The site on this DUF1579 domain-containing protein from Acidobacteriota posed a mixed chemical problem. Its β-strands presented tryptophans and aliphatic side chains among charged and polar ones, so a binder had to cover a greasy surface while finding partners for the polar groups it buried.

Target sequence: MESAMLSVKCQTRRASLGGALLLLAASFGLPAQGGFAQSAAGQRARPCAERPEARQFDFWVGEWDEEVGNKKARTNSVQLILGDCVVLENWAGAGGMNGKSFNFYNAAARKWHQTWVDDRGGVLEFAGEFKDGAMRFAGEASHSDGTKMTQRLTFFPLEKDRVRQLWEQSNDGGKTWAVVFDGVYLRKKPS

The binder was a nanobody (VHH) of 123 residues, starting from this sequence: QVQLVETGGGLVQAGGSLRLSCVASGGTDDINRMGWFRQAPGKERDFVAGIYTLGGPTYYQDSVKGRFTISRDNAKNTVYLQMNSLKPEDTAVYYCKAVLIGFGHPTFGDDVWGRGTLVTVSS

Here is the predicted structure of the unmutated complex.
Amino acid sequence: MESAMLSVKCQTRRASLGGALLLLAASFGLPAQGGFAQSAAGQRARPCAERPEARQFDFWVGEWDEEVGNKKARTNSVQLILGDCVVLENWAGAGGMNGKSFNFYNAAARKWHQTWVDDRGGVLEFAGEFKDGAMRFAGEASHSDGTKMTQRLTFFPLEKDRVRQLWEQSNDGGKTWAVVFDGVYLRKKPS
Amino acid sequence: QVQLVETGGGLVQAGGSLRLSCVASGGTDDINRMGWFRQAPGKERDFVAGIYTLGGPTYYQDSVKGRFTISRDNAKNTVYLQMNSLKPEDTAVYYCKAVLIGFGHPTFGDDVWGRGTLVTVSS
């Protein structure tokens, strides 16, 4: 129980890029472009762009503000990258804290994933699904003393220009839940 | 910058009661949860009780359950620790702690500590 007052434990890992498999085989006999075969996979189309499940988080794409007490307190820039396979979050918090998250649909697992990393060394990992009109993530984190907590992170598309984010924590394996954050992002107006 | 000021410490007879207060100021919208820790002479700082500012369960160290109650007045940005049935073992410096969070994100900002208030329980 005392663990509820500890900060989320920082987890650091060096990511090694997996070996890039190059791929594009040469062609023969028809080289308008130096003899290389054209890449096959969907004609350079957009397999993620065309996969309905991968589009389930597009409602969060955009530039967002959250106002607190007449002040602009936080911003979030959310972009599609890597051929629309990743919803990239760029969060800028009060006091100069910054974080990013990668959000993607893993078709083999039929699950959404988020990895969050911030400039305080925090790392969070979530798995989830779009269900009942909301993107619903769950994950575990560790307190600084190594004890575990369970988290839920839910994004509700309210309107085109409004997204609700609800963040909850449980220190008893999901029996009771505390609200950590419940707020509405407002889409920035074009300057 | 969030700042915490504890009050309410003092000398009390065993079996008595005290109420500690912790007033938060500066950037209080960033506070996710608050609580109390204590440090007895020669010991490490221990958790006592904790509360979430937006609602949720309260938490207590086993040795204080049923005797101590944590509560919060959000309008005053104040957290209270009502300490009843005090024992000499409760003698310690009591520290208020706030855990900060950025809006809209699951990751936390820094911890903030008060300077502490001394509680002495005489036998």
């Amino acid at each position: 129980m005392e663990s509820a007052m500890l900060s989320v434990k920082c987890q650091t890992r060096r990511a090694s890029l997996g070996g890039a498999l190059l791929l594009l085989a040469a062609s023969f006999g028809l080289p308008a472009q130096g003899g290389f075969a054209q890449s096959a996979a969907g004609q350079r189309a957009r397999p993620c762009a065309e996969r309905p499940e991968a589009r389930q988080f597009d409602f969060w794409v955009g530039e967002w503000d959250e106002e607190v007490g007449n002040k602009k307190a936080r911003t979030n820039s959310v972009q599609l990258i890597l051929g629309d396979c990743v919803v990239l979050e760029n969060w800028a918090g009060a006091g100069g804290m910054n974080g990013k998250s990668f959000n993607f649909y893993n078709a083999a697992a039929r699950k959404w994933h988020q990895t969050w990393v911030d400039d305080r060394g925090g790392v969070l990992e979530f798995a989830g699904e779009f269900k009942d009109g909301a993107m619903r993530f769950a994950g575990e984190a560790s307190h600084s003393d190594g004890t575990k907590m369970t988290q839920r992170l839910t994004f509700f598309p309210l309107e085109k220009d409004r997204v609700r984010q609800l963040w909850e924590q449980s220190n008893d394996g999901g029996k009771t839940w505390a609200v950590v954050f419940d707020g509405v992002y407002l889409r920035k107006k074009p300057s | 910058q969030v700042q915490l000021v504890e009050t309410g410490g003092g000398l009390v007879q065993a079996g008595g009661s005290l109420r500690l207060s912790c007033v938060a100021s500066g950037g209080t919208d960033d506070i996710n949860r608050m609580g109390w820790f204590r440090q007895a002479p020669g010991k490490e700082r221990d958790f006592v009780a904790g509360i979430y500012t937006l609602g949720g369960p309260t938490y207590y160290q086993d040795s204080v359950k049923g005797r101590f109650t944590i509560s919060r007045d959000n309008a005053k940005n104040t957290v209270y620790l009502q300490m009843n049935s005090l024992k000499p073992e409760d003698t310690a410096v009591y520290y208020c702690k706030a855990v900060l969070i950025g809006f809209g994100h699951p990751t936390f900002g820094d911890d903030v500590w008060g300077r502490g208030t001394l509680v002495t329980v005489s036998s």

Residues are numbered sequentially along each chain, with no antibody scheme. All structures and outcomes here came from computational prediction and assessment of the interface, not from measurement.

In the starting model, the binder's CDR3 lay across target W91, W116 and W167, and its CDR2 ran along target A178 and V179. Part of CDR1 and the framework met the target's N-terminus.

## Trial 1: G55L and P106W

With G55L in CDR2 and P106W in CDR3, the design ranked far worse than the start. Binder G55 had shared a backbone hydrogen bond with target V179, while binder P106 had rested against target L124, F126 and W167. The variant could not be placed reliably. Either larger side chain may have crowded a close fit, but their effects could not be separated.

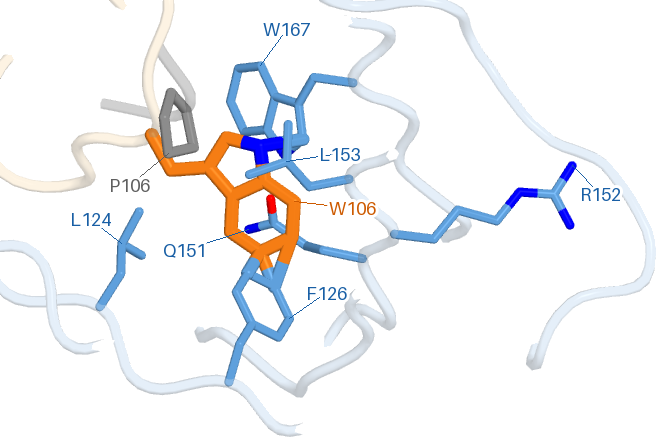
P106W beside target L124, F126 and W167, with the old side chain in gray, the new one in orange and target residues in blue. Each close-up shows one of several predicted models, with close polar atoms joined by dashes; the discussion ignores those that don't recur across predictions.

## Trial 2: F103I and D111S

The CDR3 mutations F103I and D111S ranked worse than the start. Binder F103 had lain against target A73 and R74, its backbone hydrogen-bonded to target W91, and binder D111 had bonded to target S7. Both replacements shortened a side chain's reach, but without a dependable pose the cause stayed unclear.

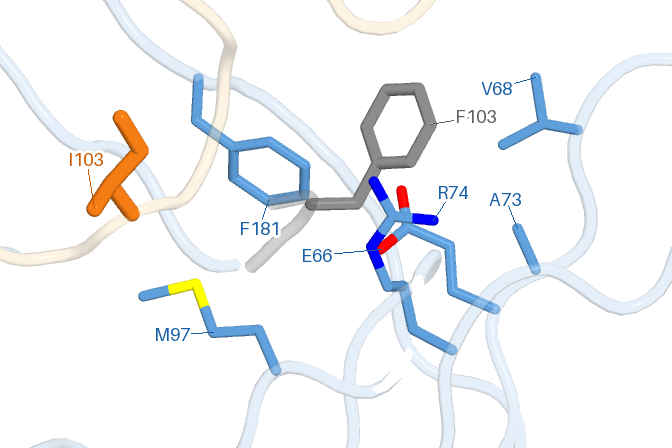
F103I overlaid on the earlier pose, near target V68, A73 and R74.

## Trial 3: G55P

On its own, G55P ranked worse than the start. The backbone hydrogen bond to target V179 gave way to a glancing contact, and binder P106 lost its packing against target L124. Proline has no amide hydrogen and restricts the backbone, so this result, like the one involving leucine, was consistent with CDR2 needing glycine's small size and flexibility here.

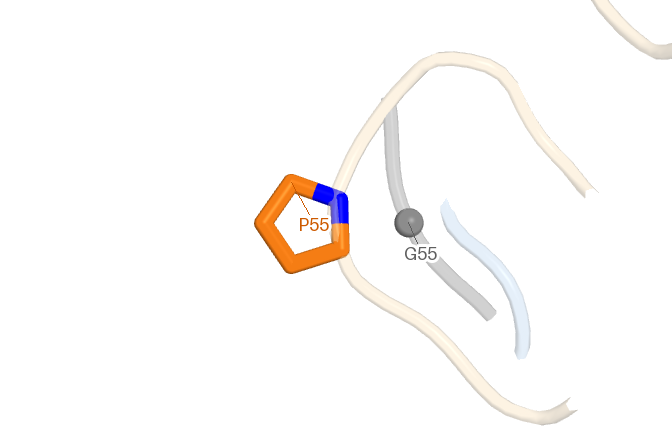
G55P in the binder, with no target residue near enough to be drawn.

## Trial 4: G104R

G104R, in CDR3, ranked worse than the start. The glycine backbone had hydrogen-bonded to target Q165. Arginine instead leaned on that residue and formed a salt bridge with target E89, while binder Y59 stopped packing against target N171. The charge pairing apparently did not repay the cost of fitting a long side chain here.

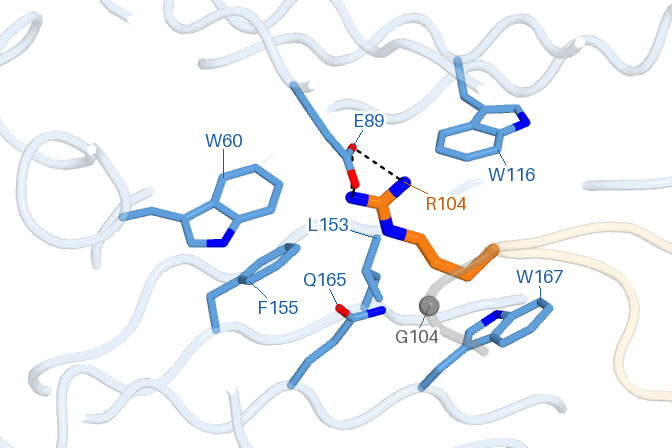
G104R among target E89, W116, Q165 and W167, with the old binder overlaid on the new pose.

## Trial 5: R33I and H105Q

Combining R33I in CDR1 with H105Q in CDR3 gave a design that ranked far worse than the start. Binder R33 had hydrogen-bonded to the backbone of target A4 and L6. Binder H105 had bonded to target E89 while nestling against target W91 and W116. No trustworthy pose emerged. Isoleucine lacks arginine's hydrogen-bond donors and glutamine lacks histidine's ring, so either loss could have mattered.

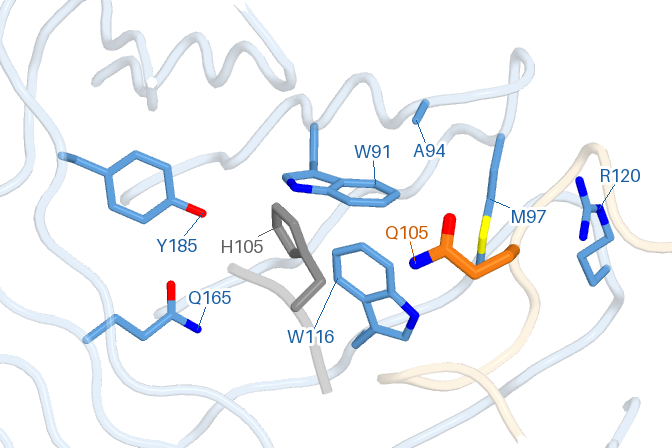
H105Q overlaid on the earlier pose, near target W91, M97 and W116.

## Trial 6: R33F and G102Q

R33F together with the CDR3 mutation G102Q ranked far worse than the start. Phenylalanine could not supply arginine's hydrogen bonds to the target backbone, and glutamine added bulk where glycine had only brushed target R74 and W91. The new contacts were too uncertain to read. Both hydrophobic replacements of binder R33 had now accompanied large setbacks, suggesting a need for its polar end, though neither was tested alone.

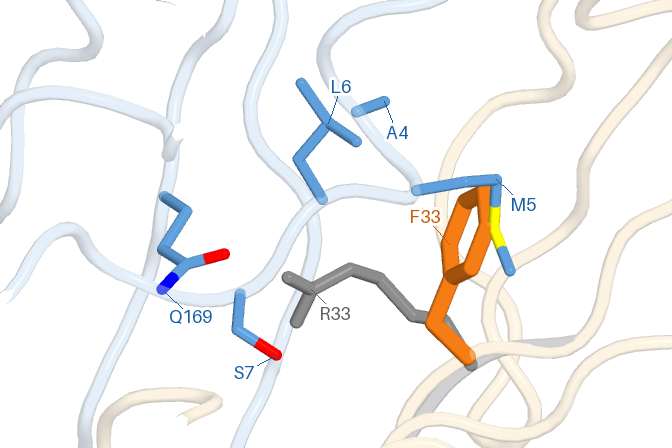
R33F overlaid on the earlier pose, beside target A4, M5, L6 and Q169.

## Trial 7: G56K

The CDR2 mutation G56K ranked far worse than the start. Glycine had made only faint contact with target W177 and A178, and the lysine variant had no reliable placement. Such sparse contacts did not explain the drop; the loop may have depended on a backbone shape that glycine adopts easily.

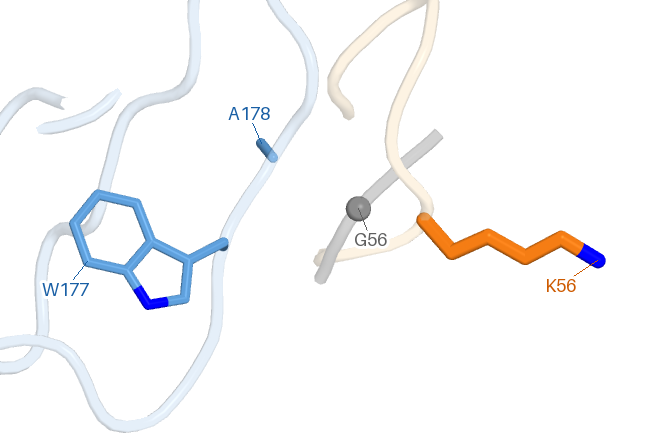
G56K overlaid on the earlier pose, next to target W177 and A178.

## Trial 8: P57N

P57N, in CDR2, ranked better than the start and became the best design so far. Asparagine kept proline's packing against target A178 and added a hydrogen bond to the backbone of target W177.

The binder also shifted. Its R33 gained a hydrogen bond to target Q169, its Y52 packed against that same residue, and its F37 met target D145. Hydrogen bonds from binder G55, Y59 and G104 to target V179, N171 and Q165, respectively, were lost. An amide plausibly suited the exposed target backbone, although the gain may have owed as much to the repositioning.

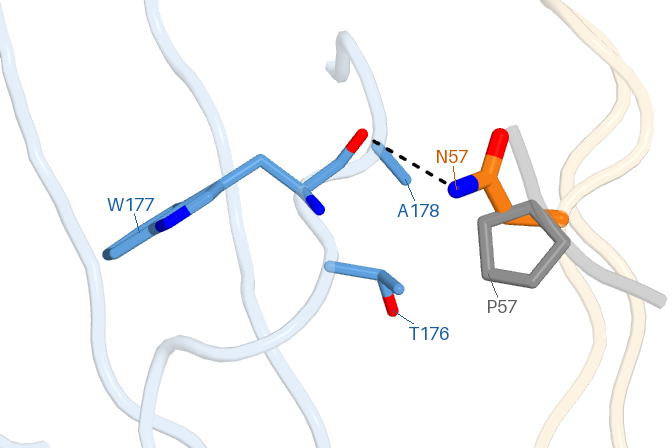
P57N beside target T176, W177 and A178.

## Trial 9: D29N and Y59L

Adding D29N in CDR1 and Y59L in CDR2 ranked worse than P57N alone. Binder D29 had packed against target K71, which asparagine scarcely reached, while leucine preserved tyrosine's contact with target N171. Removing a negative charge beside a lysine may have hurt, but the loss of the aromatic ring could also have contributed.

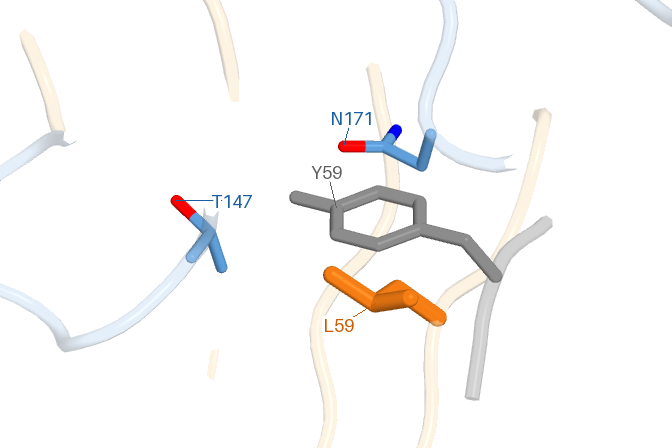
Y59L near target T147 and N171.

## Trial 10: F103Q and G104D

The neighbouring mutations F103Q and G104D ranked worse than the best design so far. Glutamine kept a backbone hydrogen bond to target R74 but lost the ring's packing there. Aspartate formed a salt bridge with that arginine, bonded to the backbone of target A94 and pressed against target W91 and G93.

The pose moved, however. Binder T107 gained a hydrogen bond to target D118, but binder Y52, L54 and F108 lost packing with target Q169, V179 and S142, respectively. Local gains seemed to have been outweighed by losses elsewhere.

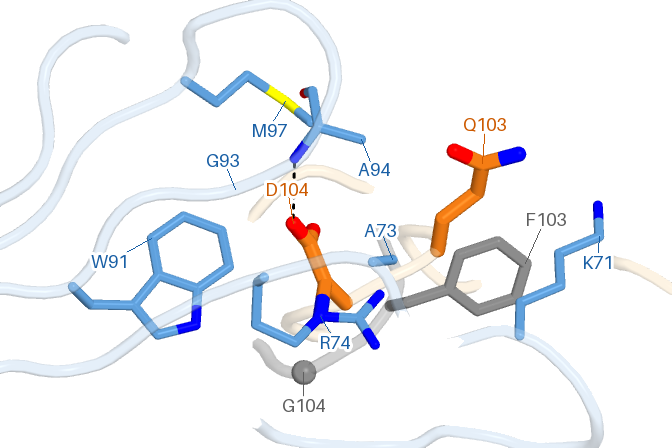
F103Q and G104D near target R74, W91, G93 and A94.

## Trial 11: D29E and L54F

With D29E in CDR1 and L54F in CDR2, the variant ranked far worse than the best design so far. Binder D29 had contacted target K71, and binder L54 had rested on target V179. The mutations preserved charge and hydrophobicity while adding size, which hinted at a problem of fit, but there was no credible pose to check.

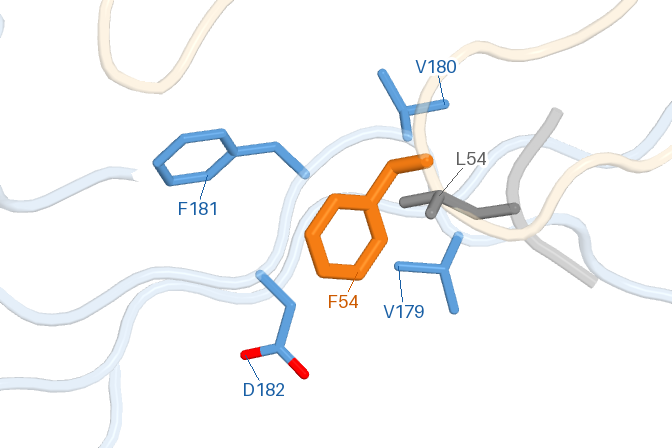
L54F beside target V179, V180, F181 and D182.

## Trial 12: Y59K and P106M

Y59K paired with P106M ranked far worse than the best design so far. Binder Y59 had lain against target N171 and binder P106 against target W167; where their replacements sat was uncertain. Each mutation traded a ring for a flexible chain. As in trial 1, proline's compact shape may have been missed, but a second mutation clouded that reading.

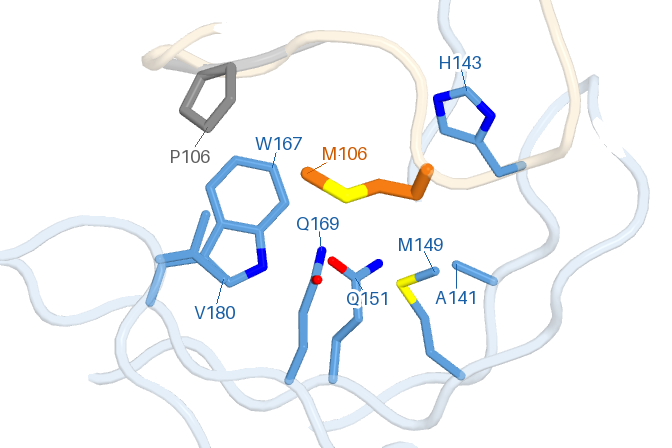
P106M overlaid on the earlier pose, near target M149, W167 and Q169.

## Trial 13: G102E and T107H

G102E and T107H, both in CDR3, ranked better and were carried forward with P57N. Where glycine had only grazed target R74, glutamate packed against target W91 and M97 and formed a salt bridge with target R120. Histidine turned threonine's marginal contact with target M97 into packing, and binder F103 gained contact with target V68. Glutamate plausibly suited this mixed surface by offering methylene groups and a charged tip, though neither mutation could be credited separately.

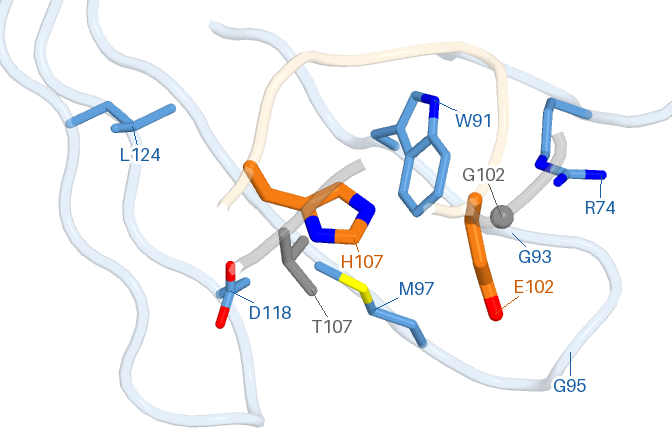
G102E and T107H near target R74, W91, M97 and D118.

## Trial 14: N57Q

N57Q ranked about level with the best design so far and was not kept. Binder N57 by then packed against target A178 without its hydrogen bond to target W177. Glutamine restored that bond and kept the packing. Elsewhere, binder E102 bonded to the backbone of target G95, while binder N32 lost its packing on target V180. Either amide appeared acceptable here.

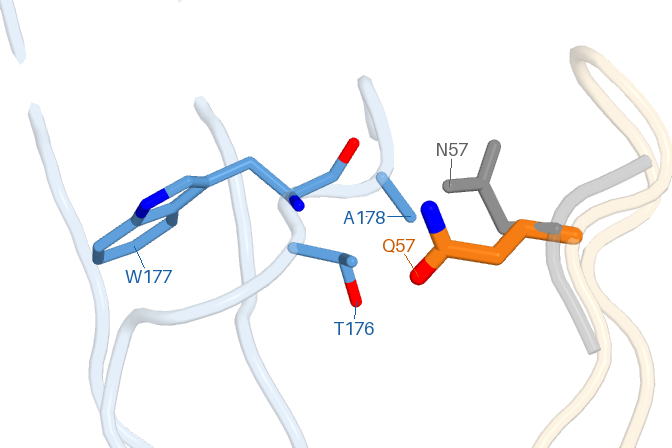
N57Q beside target T176, W177 and A178.

## Trial 15: L54R and F103G

The variant carrying L54R and F103G ranked better and became the best design so far. Arginine maintained leucine's contact with target V179. Glycine gave up packing against target V68 and a backbone hydrogen bond to target R74, yet binder E102 settled against target R74 and G93, and binder I101 against target V180. Binder P106 lost its packing on target L153. Removing the ring may have let neighbouring residues fit more closely, but arginine's share of the gain was unknown.

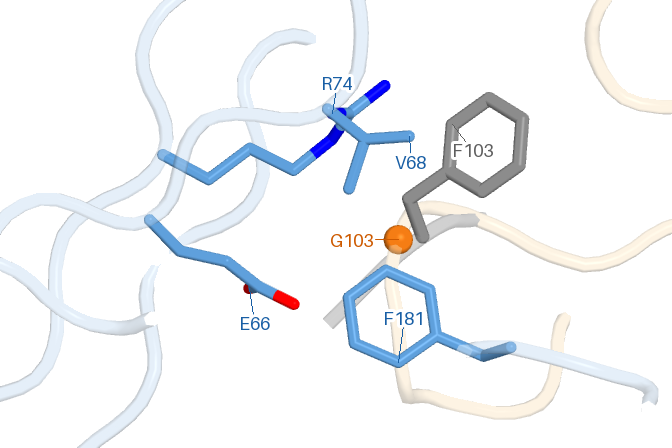
F103G near target E66, V68, R74 and F181.

## Trial 16: R54W and G104W

Introducing R54W and G104W made the design rank far worse than the best design so far. Binder W54 lay against target V179 and D182. At binder position 104, backbone hydrogen bonds to target E66 and Q165 gave way to bonds with target E66 and Y185 and broad packing that included target W91 and F181.

The pose shifted, and although other CDR3 residues gained packing, binder N32 and I101 lost theirs on target V180, as did binder E102 on target R74. The added bulk may have displaced more useful contacts than it created.

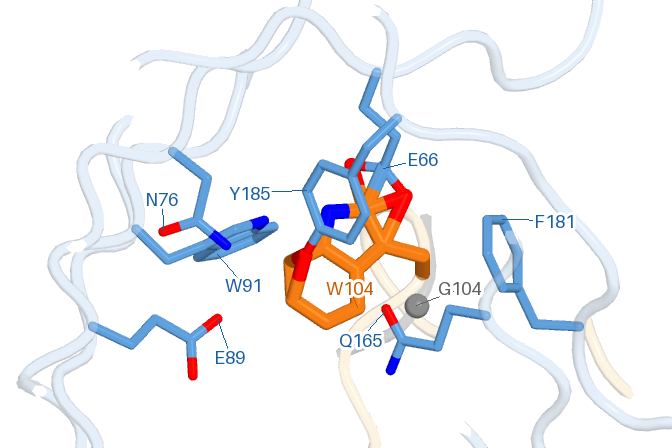
G104W among target E66, W91, Q165, F181 and Y185.

## The final design and the target's preferences

The best design overall came from trial 15 and carried L54R, P57N, G102E, F103G and T107H. It ranked far better than the start, and its interface was predicted with moderate confidence.

Final sequence: QVQLVETGGGLVQAGGSLRLSCVASGGTDDINRMGWFRQAPGKERDFVAGIYTRGGNTYYQDSVKGRFTISRDNAKNTVYLQMNSLKPEDTAVYYCKAVLIEGGHPHFGDDVWGRGTLVTVSS

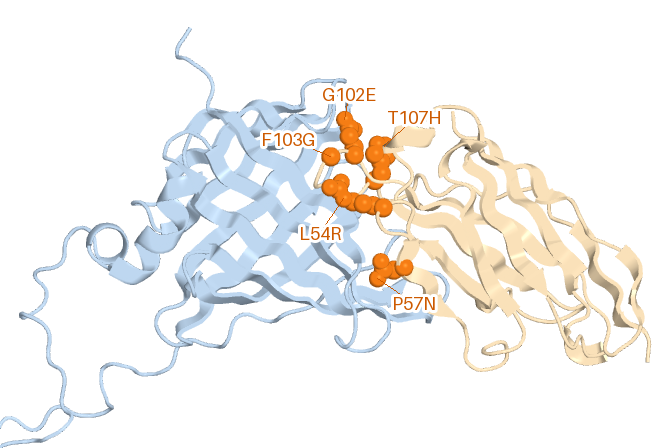
The whole final complex, with the target in pale blue, the binder in pale orange and side chains that differ from the start as orange spheres.

The predictions favored a CDR3 that covered the target's tryptophans and answered the polar groups around them. Binder I101 and P106 supplied compact hydrophobic contact with target W167, and binder F108 covered target L124. Binder H105 combined ring packing with hydrogen bonds to target E89 and W91, while binder H107 and D110 engaged target R120. Glutamate at binder position 102, lying against target R74 and W91, and glycine at 103 were favored too, each as part of a paired change.

Outside CDR3, the modelled interface relied on hydrogen bonds from binder R33 to target H143 and Q169, and from binder Y52 to target Q169 and N171. An amide at binder position 57, beside the backbone of target W177, was the only improvement traced to a single mutation. Leucine or arginine at binder position 54 could cover target V179.

The predictions most directly disfavored replacing binder G55, G56 or G104. Paired mutations also argued, less firmly, against aromatic residues at binder position 54 and against changing binder D29, R33, Y59, H105 or P106. New contacts alone were a poor guide: every replacement of binder G104 made some, and every design carrying one ranked worse.